A nanobody against a putative Streptomyces hydrolase

The starting design was a nanobody that sat with all three of its CDR loops against a putative hydrolase from Streptomyces. All structures and binding effects described here were computed, and none was measured. Residues are numbered sequentially along each chain, not by an antibody scheme.

Target sequence: MSTPPQSGPDALPTPAQSVLLLIDHQPLPYLYSHRPTTVFGNVLSLAKAAEACRVPTVLTTSTEEHSGPLLQPLQVLFPDRGPITRTVTDPWQDRRVVDAVQATGRKNLVIAGLYTETCVTLSALHAADEGYAVHVVTDACAGVTAEAHELAVRRMALAGVVPVTRAAVGTRWAPHRTRNQQLLATLVPEAGA

Starting nanobody: EVQLVESGGGLVQAGGSLRLSCAASGFTISGYVLYWYRQAPGKEREWVAAINKDLLTFYADSVKGRFTISRDNSKNTVYLQMNSLKPEDTAVYYCNVQKMLGIGIYRNYWGQGTQVTVSS

Modelled complex:
């Protein structure tokens, strides 16, 4: 297996090892999610940290004519990178998504998105089967219900996907004191759309 | 029988305000996502605003900062406060309520619409 277990303080991947996958941060998924405000604040903080640390970020949306466009704060943060728009449920079944992740050359996939129990779980499990070391940022994911979210996290953990928090990832990505203070300020949850 | 009845439309001068109401009967709105849409003459129906059970709101860029959606579950009613109205806001406004029954499957109800006309 190409997904070794990681534990201890350095278990989380460095920025140079990581690619961030942001799944379906659109109005409709957030409207039906169990904790939309908290999750989007964490997603935005994580995305800012990824940009500050030069972690490649792949964005997906699903069926924008029904679910709405990528949320505006993420559009502003990634002005030269439009999302990959798909109609299939599992982002990992869209060749363009897989190719974009593969093109980074990174073996550590960090996932934040909606819904935890569907699009996130499916892509995480498929990517893990393909040899990626997969981390799911659970406080930057939401399900339709809290129960569905928690069960999905447990399912992914049993399959070797590593549940993490946005703060843990941010601390790992910015270990220097001065840079860490700046990055930690961006990781504080902000109320948001 | 399920009904959504919009009210509060009318003629208003540019810069003015209107408050639309949509009263639901035959079901409770508390678990639904509530929407306002509009359809201007010669254009496709477009989404305007949404509010969910947790009071999370989203607005179309064209109305952001001017329109406010709200809900009162005790009155089974959704509102759209429209300020700083422009002639471009002239449309029939529809309320829509939706509940997710499964991935990609929604139960949804539409009102018949209320006319808003903004004169210059």
């Amino acid at each position: 297996m190409s997904t070794p277990p990681q534990s201890g303080p350095d278990a989380l991947p460095t920025p140079a090892q990581s690619v961030l996958l942001l799944i379906d941060h659109q109005p409709l998924p957030y409207l039906y999610s169990h904790r939309p405000t908290t999750v989007f604040g964490n997603v935005l903080s994580l995305a800012k940290a990824a940009e500050a640390c030069r972690v490649p970020t792949v964005l997906t949306t699903s069926t924008e004519e029904h679910s709405g466009p990528l949320l505006q704060p993420l559009q502003v943060l990634f002005p030269d990178r439009g999302p990959i728009t798909r109609t299939v449920t599992d982002p990992w079944q869209d060749r363009r998504v897989v190719d974009a992740v593969q093109a980074t050359g990174r073996k550590n996939l960090v996932i934040a998105g909606l819904y935890t129990e569907t699009c996130v779980t499916l892509s995480a499990l498929h990517a893990a089967d393909e040899g990626y070391a997969v981390h799911v940022v659970t406080d930057a994911c939401a399900g339709v219900t809290a129960e569905a979210h928690e069960l999905a996290v447990r399912r992914m953990a049993l399959a070797g996907v590593v549940p993490v928090t946005r703060a843990a990832v941010g601390t790992r990505w910015a270990p220097h004191r001065t840079r860490n203070q700046q990055l930690l300020a961006t990781l504080v949850p902000e109320a948001g759309a | 029988e399920v009904q959504l009845v919009e009210s509060g439309g009318g003629l208003v001068q540019a810069g003015g305000s209107l408050r639309l109401s949509c009263a639901a009967s035959g079901f409770t709105i508390s678990g639904y996502v509530l929407y306002w849409y509009r359809q201007a003459p010669g254009k496709e129906r477009e989404w305007v605003a949404a509010i969910n059970k947790d009071l999370l709101t989203f607005y179309a860029d064209s109305v952001k900062g001017r329109f406010t959606i709200s809900r009162d579950n005790s009155k089974n009613t959704v509102y759209l406060q429209m300020n700083s109205l422009k002639p471009e806001d002239t449309a029939v406004y529809y309320c829509n309520v939706q509940k997710m029954l499964g991935i990609g499957i929604y139960r949804n109800y539409w009102g018949q619409g209320t006319q808003v006309t903004v004169s210059s």

The interface centred on the target's helical Leu31 and Tyr32. Binder Val33 lay against both, Tyr35, Ala50, Asn52 and Phe58 surrounded the leucine, and Gln98, Met100 and Tyr106 met the tyrosine. Each step made swaps in the current lead, initially this design.

The first step paired L56F in CDR2, where leucine touched target Tyr30 and Pro36, with I103P in CDR3, where isoleucine touched target Thr118. Compared with the current lead, the variant showed a large loss of predicted affinity. No reliable pose emerged, so neither swap could be singled out.

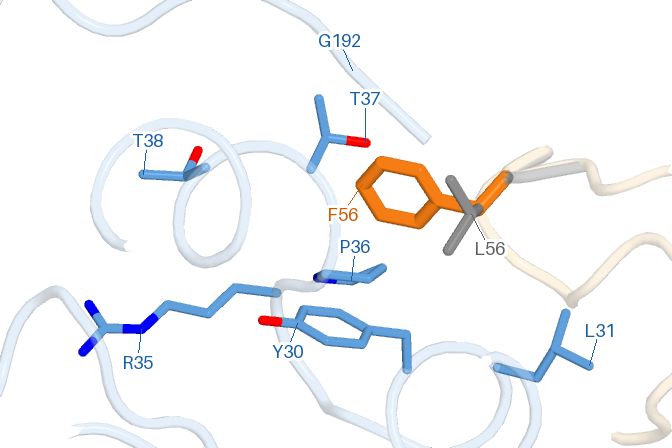
L56F near target Tyr30 and Pro36, with the old side chain gray, the new one orange and target residues blue. In every panel, a dashed line is a polar contact in that particular model; the text follows the consensus of the predictions, so the two can differ.

Next came I51Y, K53N and L56H in CDR2. Ile51 had grazed target Leu31, Lys53 had grazed Ser33 and His34, and Leu56 had rested on Tyr30 and Pro36. The modelled interaction was severely undermined, and placement became uncertain. Both variants with a ring at 56 had fared badly, suggesting limited room, though neither isolated it.

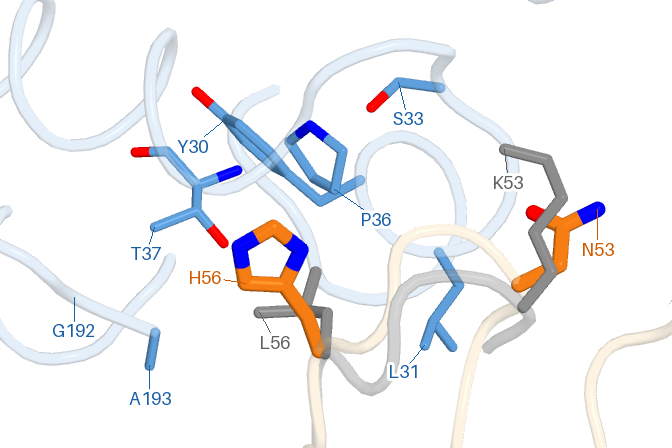
L56H and K53N near target Tyr30, Ser33 and Pro36.

The third step combined T57I, Q98N and I103P. Thr57 had no lasting contact, Gln98 made a backbone hydrogen bond to target Tyr32, and Ile103 touched Thr118. The variant was predicted to be the superior binder and became the current lead. In a shifted pose, Asn98 added a second bond to Tyr32 and packed against Leu28, while binder framework residues Tyr37 and Trp47 reached target His66 and Pro69. The shorter amide may have allowed closer seating. Proline at 103 was evidently tolerable.

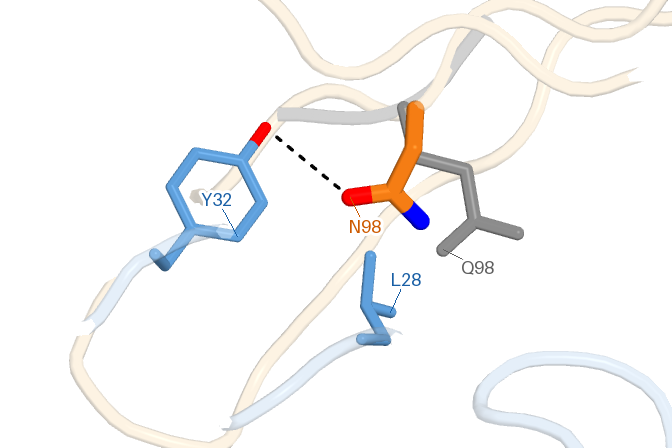
Q98N beside target Leu28 and Tyr32.

V33W and N98W then replaced a valine touching target Leu28, Leu31 and Tyr32 and the asparagine bonded to Tyr32. Grafting them on greatly loosened the predicted grip, leaving no dependable pose. Two indoles probably overfilled the centre of the interface.

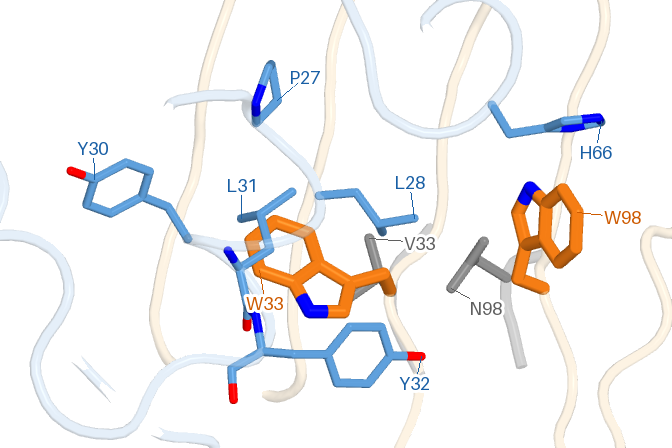
V33W and N98W near target Leu28, Leu31 and Tyr32.

N98Q alone restored glutamine where asparagine had engaged target Leu28 and Tyr32. The computed consequence was a loss of affinity. Only the backbone bond to Tyr32 survived, suggesting that one extra methylene put the amide out of register.

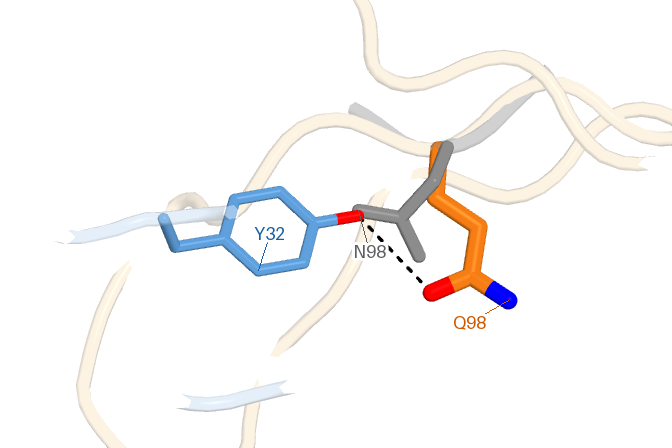
N98Q beside target Tyr32.

The sixth step brought Y32F, A50L and N52D. The binder's own Tyr32 had no stable contact, Ala50 brushed target Leu31, and Asn52 packed on that leucine and bonded to its backbone. Predicted affinity fell far below the current lead's, with no trustworthy pose. Aspartate lacks the amide hydrogen-bond donor and leucine needs more room, so either could have contributed.

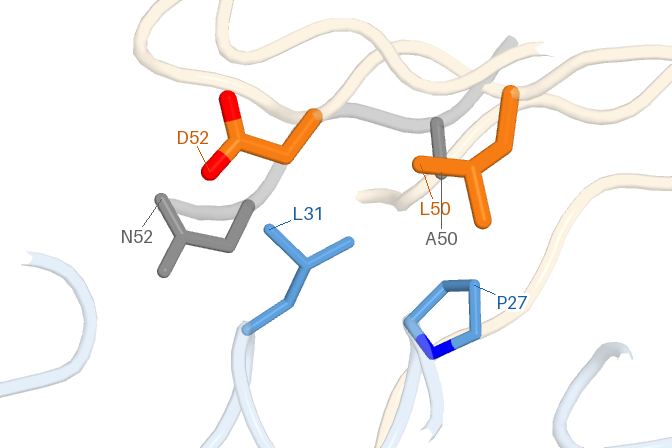
N52D and A50L near target Pro27 and Leu31.

G31L changed a CDR1 glycine without steady contact, while Y106G removed a ring that lay on target Leu28 and Tyr32 and bonded to Tyr115. The modelled interaction was badly weakened, and no pose was convincing. Losing so well connected a ring was the likelier cause.

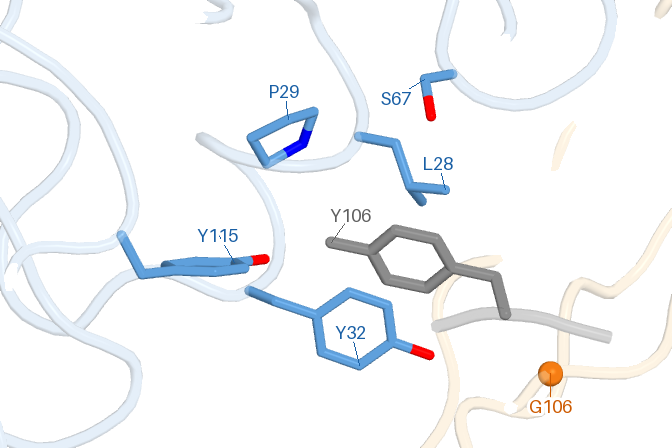
Y106G near target Leu28, Tyr32 and Tyr115.

G102S and I105T altered two CDR3 residues that did not consistently touch the target. The pair presumably made a superior binder in the model and was carried forward. Neither new residue made steady contact, and binder Pro103 lost target Thr118, so the contacts did not explain the gain.

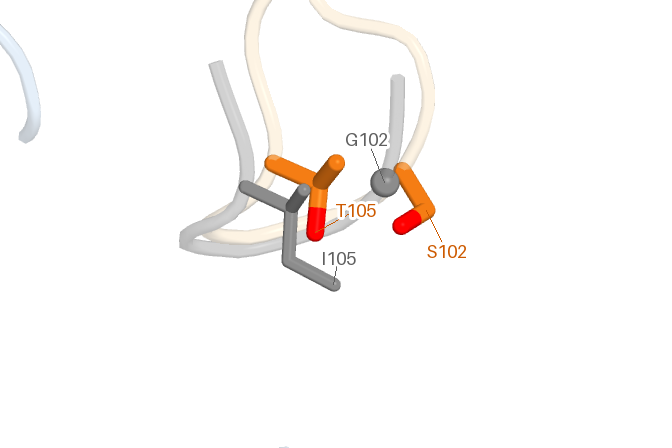
G102S and I105T, with no target residue close enough to draw.

The ninth step applied N98Q and P103I, replacing the asparagine at target Leu28 and Tyr32 and a proline touching Val144. The predicted grip loosened. Ile103 reached Tyr115, Glu117, Thr118 and Val144, but the pose shifted and binder Tyr35 and Tyr37 lost their bonds to the target backbone around His66. Wider contact at the loop tip apparently could not compensate.

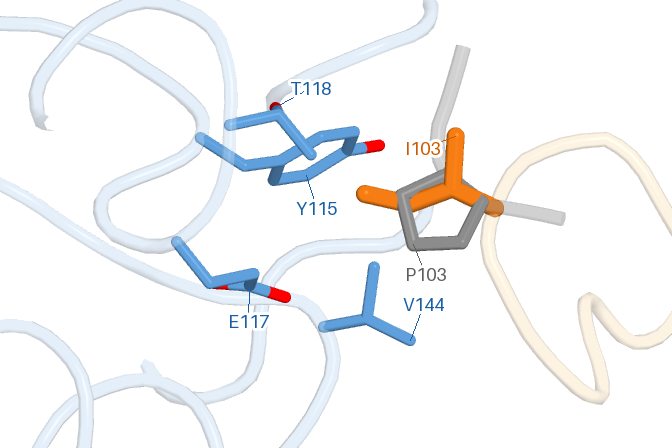
P103I among target Tyr115, Glu117, Thr118 and Val144.

Y35S trimmed a CDR1 tyrosine that packed against target Leu28 and bonded to the His66 backbone. The computed result was a gain in affinity, giving a new current lead. Serine made no lasting contact, but binder Asn108 now met His66. The ring may have been propping the surfaces apart despite its own contacts.

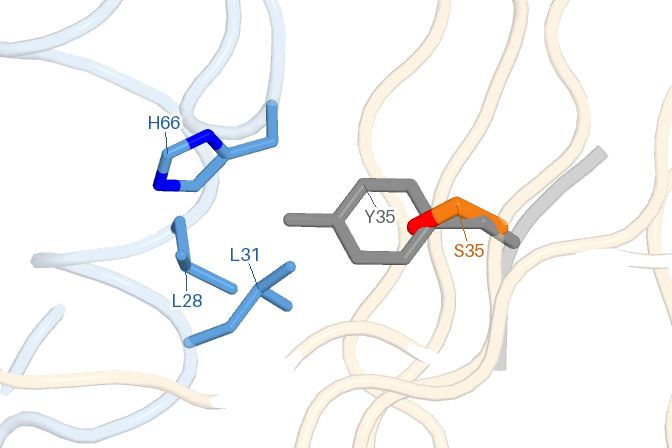
Y35S near target Leu28, Leu31 and His66.

N52S shortened the asparagine that touched target Leu31 and bonded to its backbone. Relative to the current lead, predicted affinity dropped. Serine kept the packing but lost the bond, probably for lack of reach.

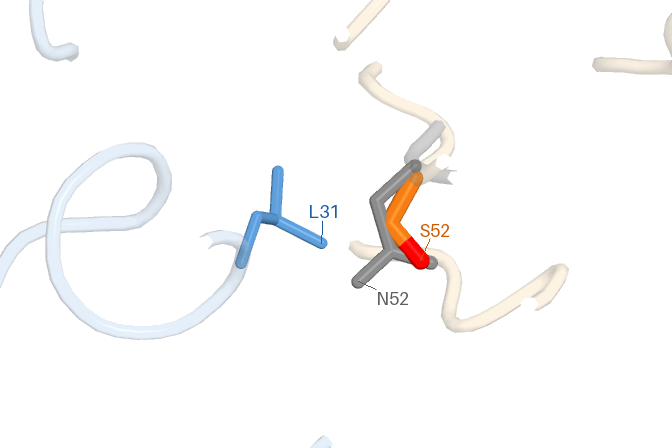
N52S beside target Leu31.

The twelfth step joined N52W, K99F and Y106F. Asn52 had bonded to target Leu31, Lys99 had skimmed Tyr32, and Tyr106 had engaged Leu28, Tyr32 and Tyr115. The computed interaction was heavily undermined, with no credible pose. Removing two hydrogen-bonding groups while adding bulk plausibly contributed.

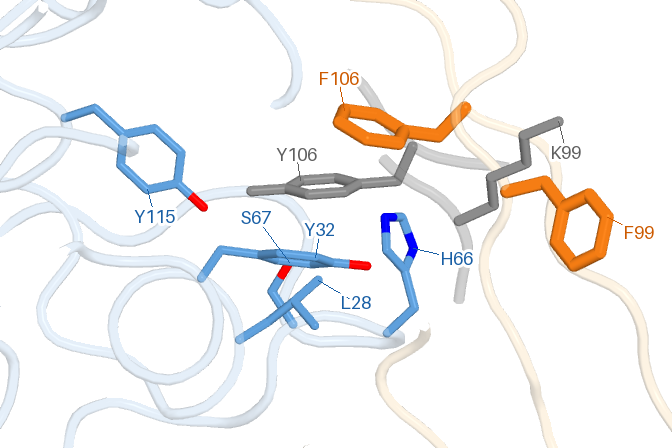
Y106F and K99F near target Leu28, Tyr32 and Tyr115.

L56T, F58Y and Y106P followed. Leu56 had touched target Leu31 and Pro36, Phe58 had lain among Pro27, Tyr30, Leu31 and Leu71, and Tyr106 had spanned Leu28, Tyr32 and Tyr115. The variant was predicted to be far inferior. Thr56 lost Pro36, Tyr58 lost Tyr30, and Pro106 had no steady partner. The pose also shifted, bringing binder Glu44 near target Glu65, so repulsion may have compounded the poorer packing.

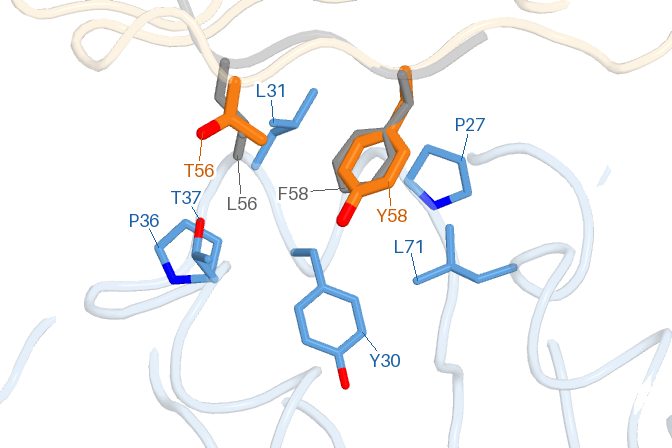
F58Y and L56T near target Pro27, Tyr30, Leu31 and Pro36.

L56I and N108I replaced the leucine on target Leu31 and Pro36 and the asparagine on His66. Together they tightened the predicted grip and were kept. Both isoleucines retained those partners. Binder Val33 and Tyr37 gained backbone bonds to target Tyr32 and Gly68, although Asn98 and Met100 each lost a bond to Tyr32 and Phe58 left Pro27. Branched nonpolar side chains may have fitted these patches better, but the credit could not be divided.

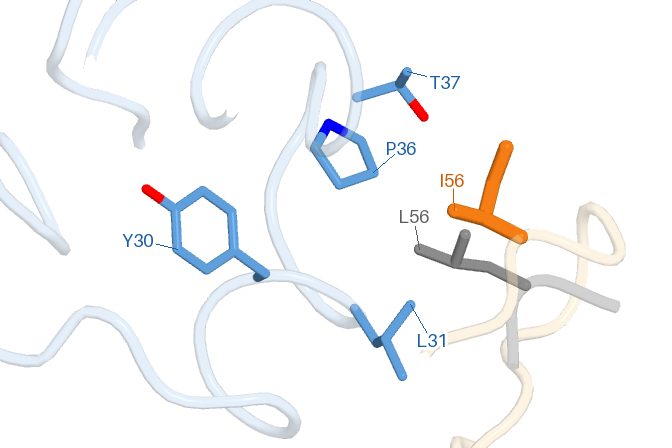
L56I near target Leu31 and Pro36.

I51F enlarged a residue that only grazed target Leu31. The computed effect was weaker binding. Phenylalanine likewise hardly reached the target; binder Phe58 regained Pro27, but Tyr37 lost its bond to Gly68. The ring perhaps acted indirectly by nudging CDR2.

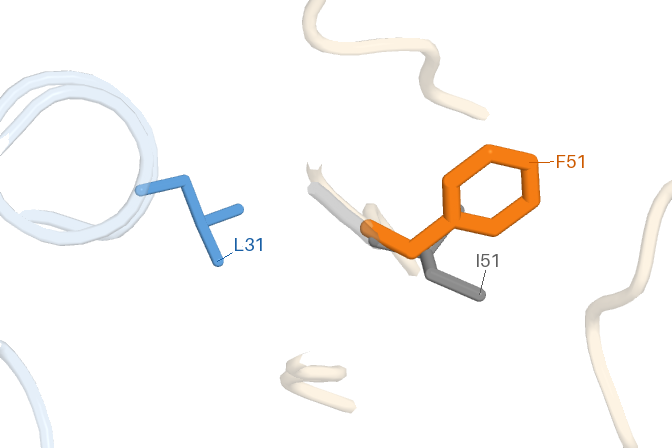
I51F near target Leu31.

Y32W and V33L changed neighbours in CDR1, a tyrosine that skimmed target Tyr32 and the valine against Leu28, Leu31 and Tyr32. Predicted affinity fell sharply. Trp32 made no stable contact, and Leu33 kept the packing but lost its backbone bond. CDR3 gained bonds to target Tyr32, yet the framework lost contacts with His66 and Gly68, as though extra bulk had tilted the binder.

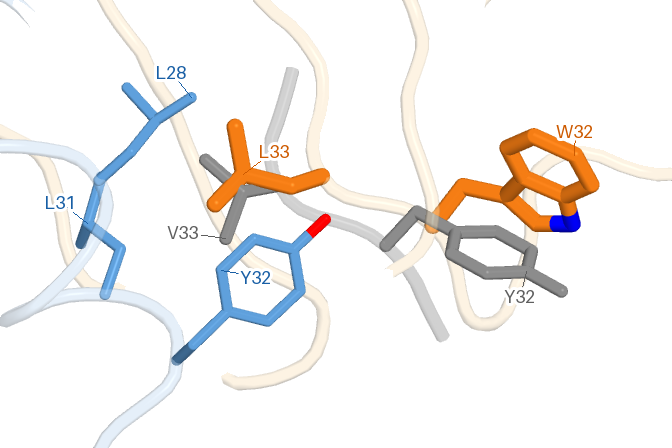
V33L and Y32W near target Leu28, Leu31 and Tyr32.

V33Y alone replaced that same valine on target Leu28, Leu31 and Tyr32. The modelled interaction was strongly undermined. Tyrosine kept those partners without the backbone bond to Tyr32. Binder Met100 gained contacts, but Tyr37 and Tyr106 lost their bonds to target Gly68 and Tyr115, and Pro103 left Val144. Every larger residue tried at 33 had accompanied a large loss, pointing to a tight space.

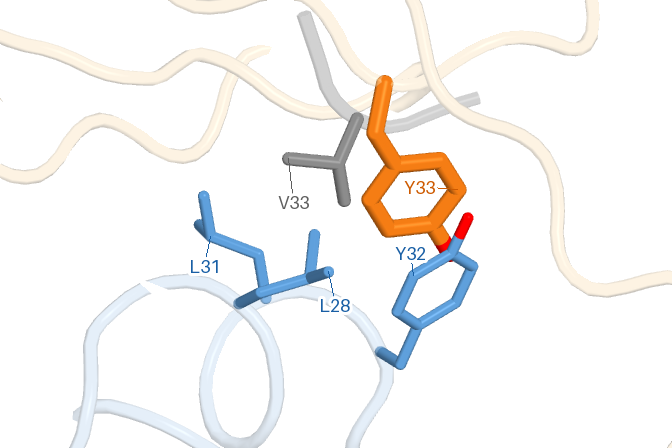
V33Y against target Leu28, Leu31 and Tyr32.

The best design was thus the one from the fourteenth step, carrying Y35S, L56I, T57I, Q98N, G102S, I103P, I105T and N108I. It had a confidently modelled interface and was predicted to bind far better than the start.

Final nanobody: EVQLVESGGGLVQAGGSLRLSCAASGFTISGYVLSWYRQAPGKEREWVAAINKDLIIFYADSVKGRFTISRDNSKNTVYLQMNSLKPEDTAVYYCNVNKMLSPGTYRIYWGQGTQVTVSS

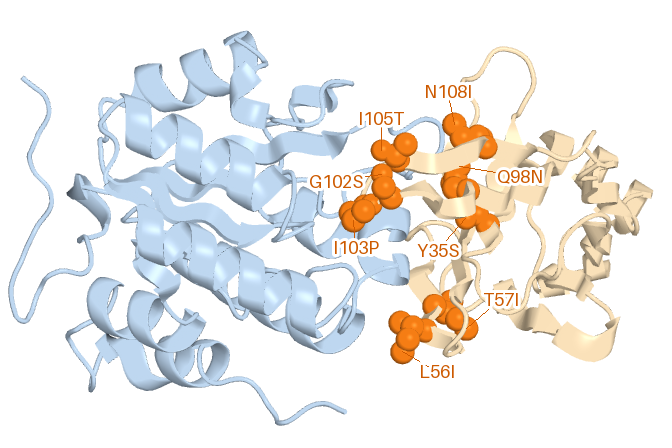
The final complex, with the target pale blue, the binder pale orange and side chains that differ from the start as orange spheres.

Against this target, the predictions favored a close fit around Leu28, Leu31 and Tyr32. On the binder, that meant a compact valine at 33, a small residue at 35, and asparagines at 52 and 98 to supply hydrogen bonds. Isoleucine at 56, phenylalanine at 58 and tyrosine at 106 completed the packing, although these were only varied alongside other swaps. Binder Met100 and Pro103 covered target Val144, while Tyr37, Trp47, Ile108 and Trp110 held the target loop from Glu65 to Pro69. The predictions disfavored added bulk at 33 or 51, serine at 52 and glutamine at 98 and, less certainly, rings at 56 or any replacement of Tyr106.